User: The target is a conjugal transfer protein from Pseudomonas: MKKIISASLVAIALATQTTTAFAKDPCETVLCMAGMLQGKGIVSGCSGPVSDFFDIVKKKKGKFKPSATQDARRQFVNQCPTPGGWGDKIADKYGQLRG

The starting antibody Fv, numbered sequentially along each chain, is: VH: QVQLVQSGAEVKKPGSSVKVSCKASGGTSKYYSVSWVRQAPGQGLEYLGEVLHFIDSVNYNKKFKGRVTITADKSTSTAYMELSSLRSEDTAVYYCARENFSGRGPYKLGYYWGQGTMVTVSS VL: DVVMTQSPLSLPVTLGQPASISCRSSQSLAHSSGNIFLNWFQQRPGQSPRRLIYKVSTRSSGVPDRFSGSGSGTDFTLKISRVEAEDVGVYYCMQLTHDPRTFGQGTKLEIK

Advisor: Every structure and binding change described here is a computational prediction, not an experimental observation.

User: What does VH I55->W do in CDR-H2?

Advisor: It is predicted to destabilize the complex, so the start remains the running best. Tryptophan is much bulkier than isoleucine, but neither design can be placed reliably on the target, so there are no contacts to explain the result.

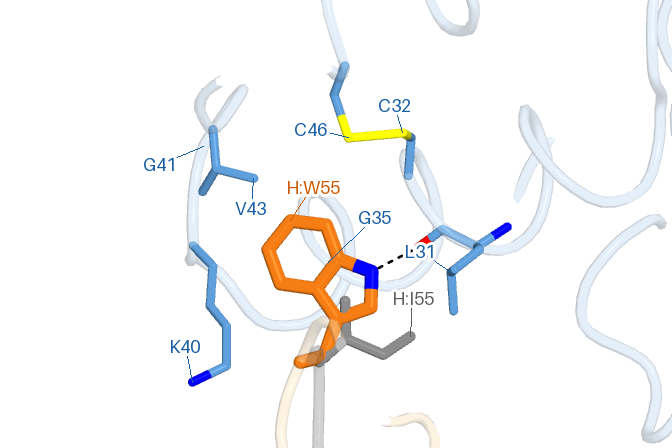
VH I55->W near target L31, G35 and K40, with the old side chain gray, the new one orange and target residues blue. Each close-up shows one of several predicted models, with close polar atoms joined by dashes; a bond that most other predictions lack is treated as absent in the text.

User: What about VH S57->D, in the same loop?

Advisor: Computed binding goes up sharply, and this design becomes the running best. Where the start has no dependable binding position, this Fv has a defined one, with VH D57 lying against target W86 and hydrogen-bonding to it. A carboxylate is a good acceptor for the indole NH of tryptophan, so this pairing may help anchor the loop.

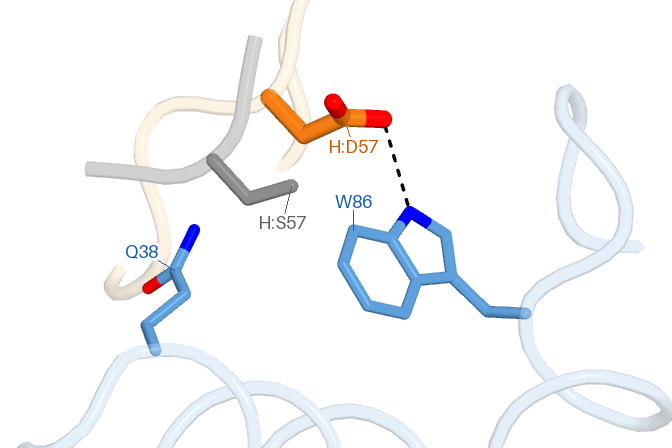
VH S57->D with target Q38 and W86.

User: How does VL H31->Q + VL F37->L fare in CDR-L1?

Advisor: The design is predicted to bind more weakly, and both changes are dropped. VL H31 rests against target N78, which glutamine only grazes. VL F37 spans target Q79 and P81, whereas leucine reaches only P81. Nearby VL residues pick up contacts with target Q75, but VH L52 and VL D99 lose target P83. Poorer coverage of this stretch may be the cost, though neither change can be blamed alone.

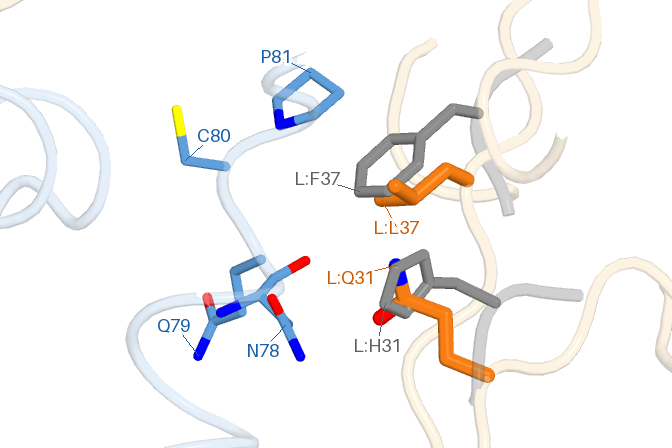
VL H31->Q + VL F37->L with target N78, Q79, C80 and P81.

User: And VH F101->H, in CDR-H3?

Advisor: Computed binding goes down, so phenylalanine stays. Its ring lies against target C27 and L31, while histidine keeps only C27, and VH I55 also loses touch with target L31. A more polar ring is probably a poorer match for this nonpolar patch.

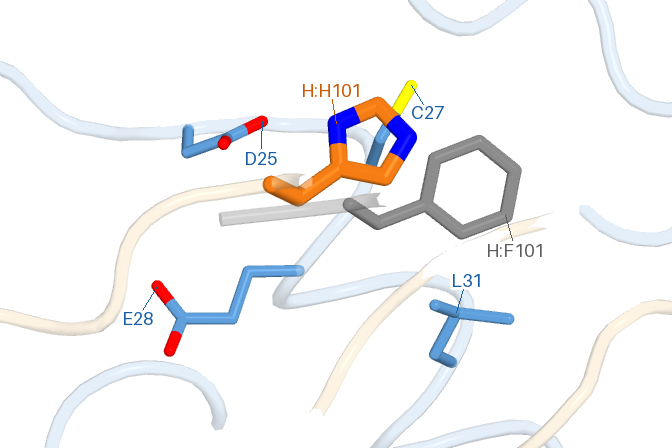
VH F101->H with target D25, C27, E28 and L31.

User: What happens with VL H31->N?

Advisor: It is predicted to stabilize the complex and joins VH D57 in the running best. Histidine simply leans on target N78, but asparagine hydrogen-bonds to its backbone. Next door, VL S32 gains hydrogen bonds to target N78 and D88, and VH F54 gains contact with target C32. The short amide seems to have the right reach. The longer glutamine makes no such bond, although it appears only alongside another change.

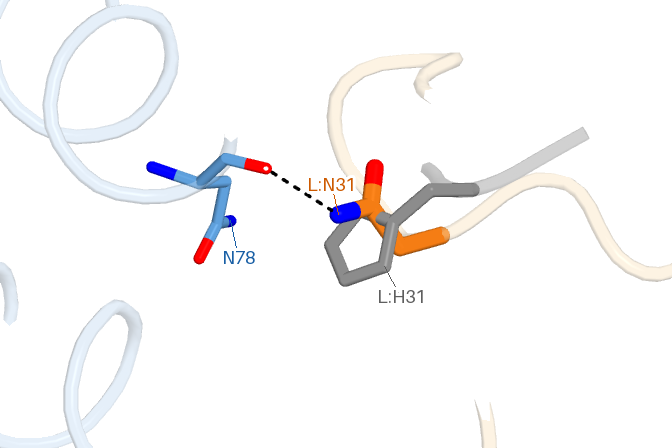
VL H31->N beside target N78.

User: What does VL F37->W do on that background?

Advisor: Computed binding is essentially unchanged, and the running best keeps phenylalanine. VL F37 covers target Q79, C80 and P81. Tryptophan holds Q79 and P81 but not C80, while VH R104 gains a hydrogen bond to the backbone of target A23. Either aromatic ring appears to serve, with no evident benefit from extra size.

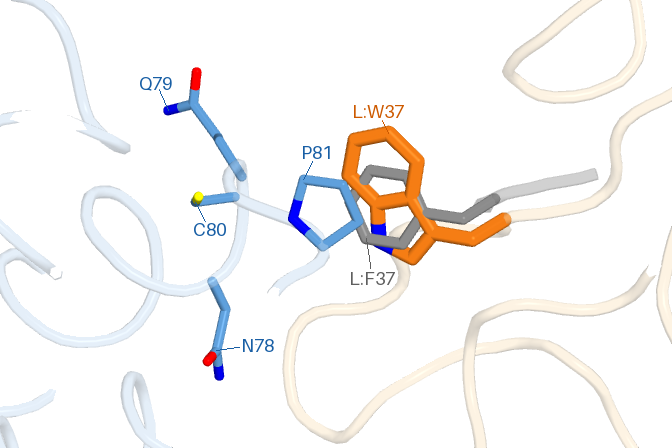
VL F37->W with target N78, Q79, C80 and P81.

User: How about VH E50->F in CDR-H2?

Advisor: This design is predicted to bind more weakly and is set aside. Both glutamate and phenylalanine sit against target P83, so the local contact does not explain the difference. Elsewhere, VH R104 gains contact with target F22, but the backbone of VH I55 loses its hydrogen bond to target Q38. The bulky ring may disturb how CDR-H2 sits.

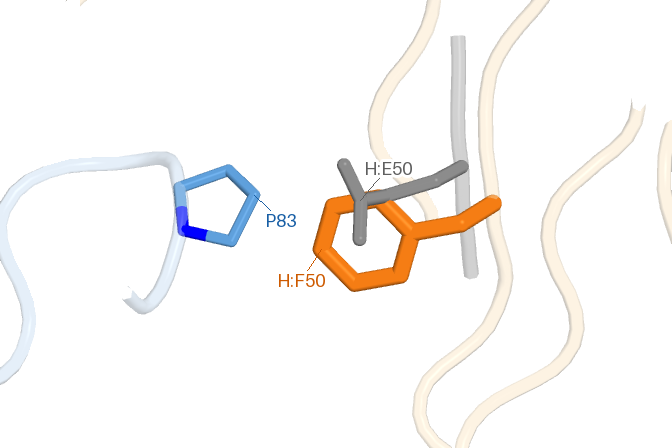
VH E50->F beside target P83.

User: What comes of VH F54->L + VL K55->Y, in CDR-H2 and CDR-L2?

Advisor: The design is predicted to bind more tightly, and both changes enter the running best. At VH 54, leucine keeps target L31 and C32 while giving up V43 and C46. At VL 55, a lysine that hardly reaches target Q79 gives way to a tyrosine resting on target P81.

Neighbours shift too. VH I55 trades target L31 for G35, and its backbone hydrogen bond moves from target Q38 to K40. VH F101 trades target L31 for P81. The smaller leucine may let its loop settle differently, and aromatic rings pair well with proline, but the gain cannot be assigned to either change alone.

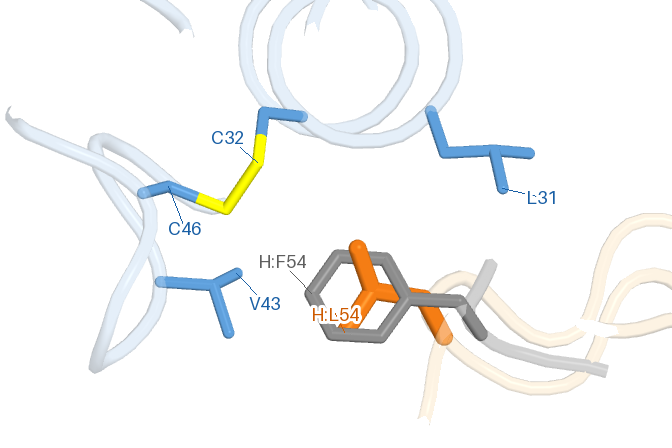
VH F54->L with target L31, C32, V43 and C46.

User: What is the effect of VH I55->H?

Advisor: Computed binding goes down steeply, so isoleucine stays. It fits against A34, G35 and Q38 on a target helix, with its backbone bonded to target K40. Histidine touches target A34, Q38, K40 and W86 and hydrogen-bonds to Q38, but loses G35 and that backbone bond. VH L52 also leaves target T82 and P83, and VH F101 leaves target P81, although VH Y31 gains target G45 and P49. The polar ring probably fits the helix poorly and shifts the surrounding loops, at a cost the new contacts do not repay.

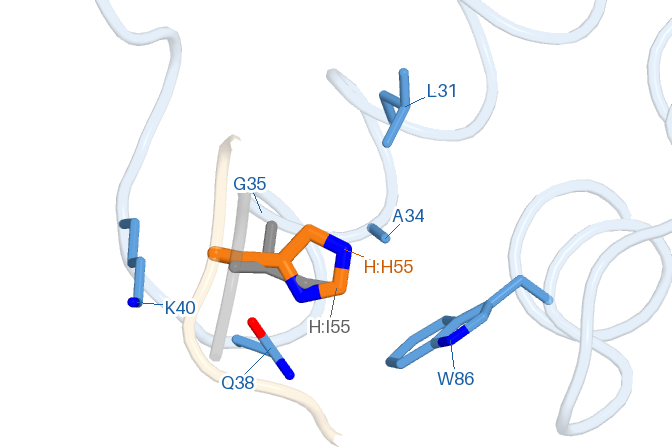
VH I55->H with target A34, G35, Q38, K40 and W86.

User: And VH K30->R + VH F101->L, in CDR-H1 and CDR-H3?

Advisor: Computed binding stays about level, and neither change is kept. VH K30 hydrogen-bonds to the backbone of target S44, and arginine extends this to G45. Leucine at VH 101 retains target C27 but loses P81 and T82, while VH L52 loses target P83. From this pair alone, the changes could be offsetting each other or could each matter little.

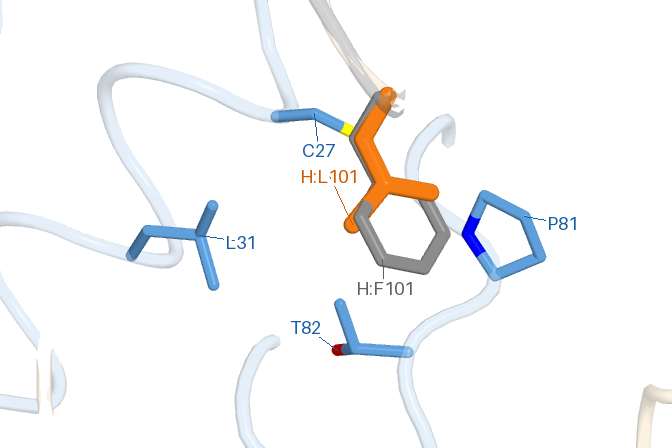
VH F101->L with target C27, L31, P81 and T82.

User: What does VH K30->T do?

Advisor: It is predicted to leave the complex about as stable, so the running best stands. The short threonine loses lysine's hydrogen bond to the target S44 backbone and makes no lasting contact of its own. That bond apparently contributes little, perhaps because water can satisfy the same groups.

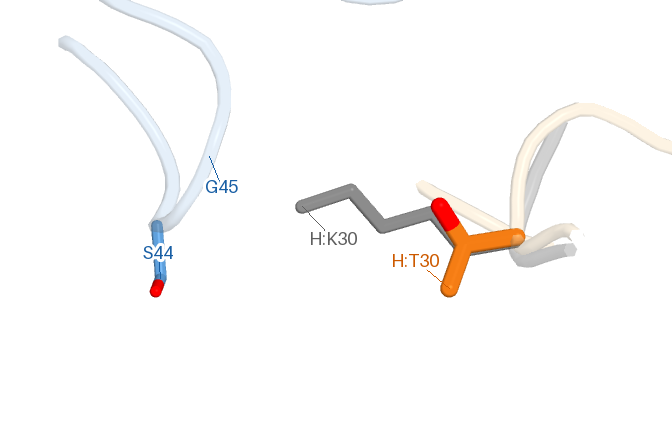
VH K30->T with target S44 and G45.

User: What about VH F101->L by itself?

Advisor: The design is predicted to bind about as tightly, and phenylalanine is retained. Leucine again holds target C27 without P81 or T82, and VH L52 again loses target P83, so those contacts seem dispensable here. Histidine also keeps only target C27, yet lowers computed binding. That suggests nonpolar character matters more than a ring, though the histidine change is made on an earlier running best.

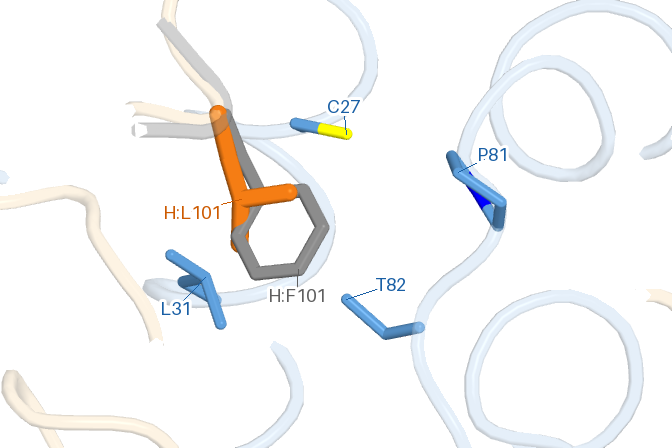
VH F101->L among target C27, L31, P81 and T82.

User: How does VH I55->R fare?

Advisor: It is predicted to destabilize the complex severely and is dropped. Isoleucine's fit against target A34, G35 and Q38 disappears, along with the backbone bond to K40, and arginine merely brushes target L31 and G35. VH L52 loses target T82 and P83, and VH L54 loses target C32. New contacts from VH Y31 and F101 do not make up for this. As with histidine, the likely lesson is that this helix surface suits a compact, nonpolar side chain.

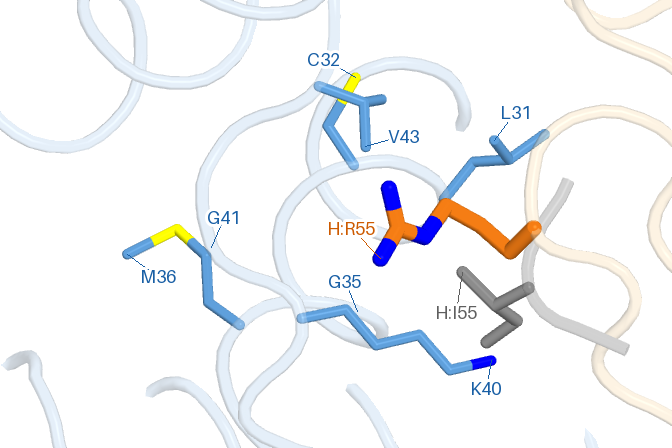
VH I55->R with target L31, C32, G35 and K40.

User: What happens with VH R104->S in CDR-H3?

Advisor: Computed binding hardly moves, and the running best keeps arginine. VH R104 forms a salt bridge with target E28 and a hydrogen bond to the backbone of target A23. Serine has no persistent contact, and the backbone of VH G103 loses its bond to target D25 as well. These polar interactions may return little more than it costs to strip water from them.

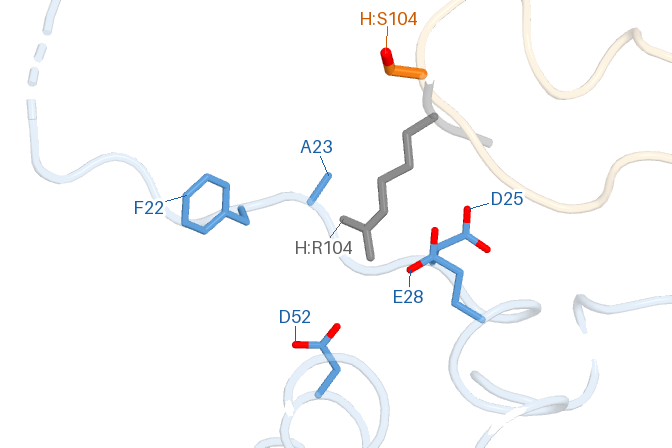
VH R104->S with target A23, D25 and E28.

User: And VH K30->R + VL Y55->L?

Advisor: Predicted binding is much the same, so neither is carried forward. Arginine again reaches the backbone of target G45 as well as S44, while leucine gives up tyrosine's contact with target P81 and finds no stable replacement. The tyrosine ring may be dispensable, unless arginine is compensating for its loss.

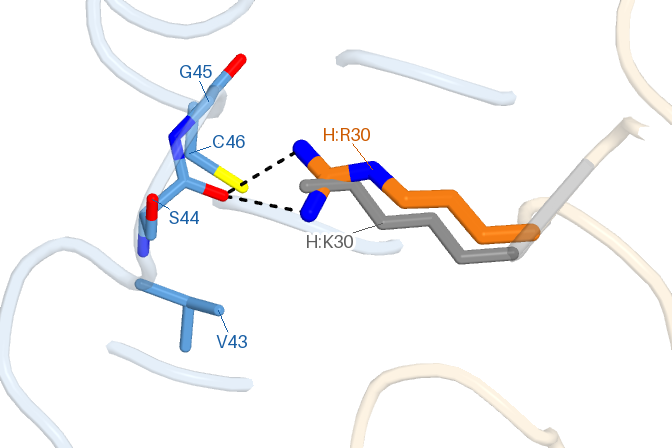
VH K30->R with target V43, S44, G45 and C46.

User: What does VH D57->G do?

Advisor: The design is predicted to bind far more weakly, and aspartate stays. Both the hydrogen bond and the packing with target W86 vanish, and glycine only skims target Q38 and K40. The wider interface rearranges: VH K30, E50 and L52 lose target S44, P83 and T82 respectively, while VH Y31 and D56 find new partners. Glycine's flexibility may contribute, but serine also fares far worse than aspartate here, which points to the pairing with target W86 as an anchor.

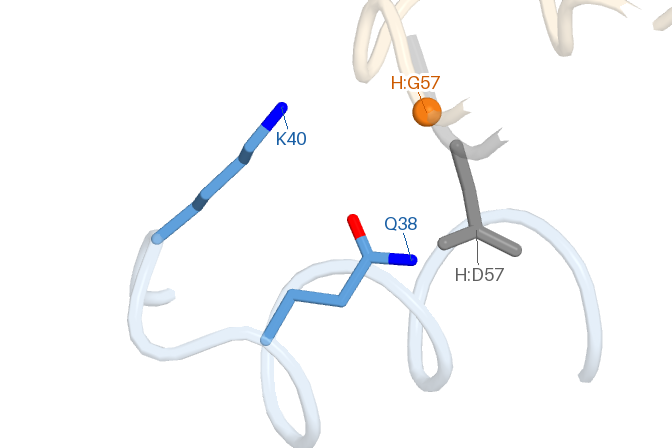
VH D57->G with target Q38 and K40, the old binder laid onto the new pose.

User: How about VH R104->K?

Advisor: It is predicted to neither stabilize nor destabilize the complex appreciably, and it is not adopted. Lysine preserves the salt bridge with target E28 and the bond to the target A23 backbone, and also lies against E28. Since serine does about as well without any of these, positive charge seems optional here.

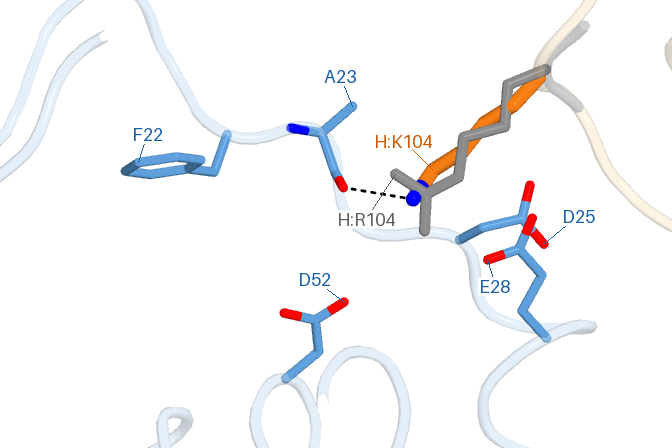
VH R104->K with target A23, D25 and E28.

User: What about VH K30->R alone?

Advisor: Computed binding holds roughly steady, so lysine remains. Arginine keeps the bond to the target S44 backbone, adds one to the G45 backbone and rests against G45, to no clear benefit. It is therefore unlikely to be masking a substantial loss from VL Y55->L in the paired design.

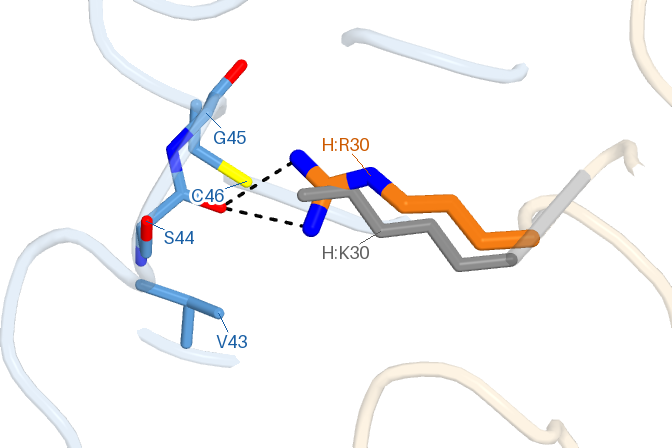
VH K30->R beside target S44 and G45.

User: Which design is best overall, and what does this target want from a binder?

Advisor: The best carries VH F54->L + VH S57->D + VL H31->N + VL K55->Y and is predicted to bind far more tightly than the start. Its sequence is: VH: QVQLVQSGAEVKKPGSSVKVSCKASGGTSKYYSVSWVRQAPGQGLEYLGEVLHLIDDVNYNKKFKGRVTITADKSTSTAYMELSSLRSEDTAVYYCARENFSGRGPYKLGYYWGQGTMVTVSS VL: DVVMTQSPLSLPVTLGQPASISCRSSQSLANSSGNIFLNWFQQRPGQSPRRLIYYVSTRSSGVPDRFSGSGSGTDFTLKISRVEAEDVGVYYCMQLTHDPRTFGQGTKLEIK

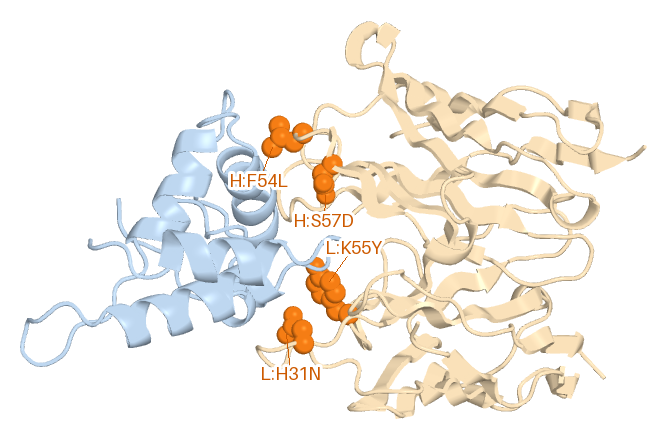
The whole final complex, with the target pale blue, the binder pale orange and side chains that differ from the start as orange spheres.

The predictions put the most weight on CDR-H2. They favor aspartate at VH 57, hydrogen-bonded to target W86, and the compact, nonpolar isoleucine at VH 55, against target A34, G35 and Q38. In CDR-L1 they favor asparagine at VL 31 for the backbone of target N78, and accept phenylalanine or tryptophan at VL 37 over target Q79 and P81. VH 101 suits a nonpolar side chain, phenylalanine or leucine, against target C27. Leucine at VH 54 and tyrosine at VL 55 are favored as a pair, although the tyrosine appears replaceable by leucine.

The predictions argue against bulky or polar replacements at VH 55, serine or glycine at VH 57, histidine at VH 101, phenylalanine at VH 50, and glutamine at VL 31 combined with leucine at VL 37. VH 30 and VH 104 tolerate every replacement examined, and adding or removing polar contacts there leaves computed binding about the same.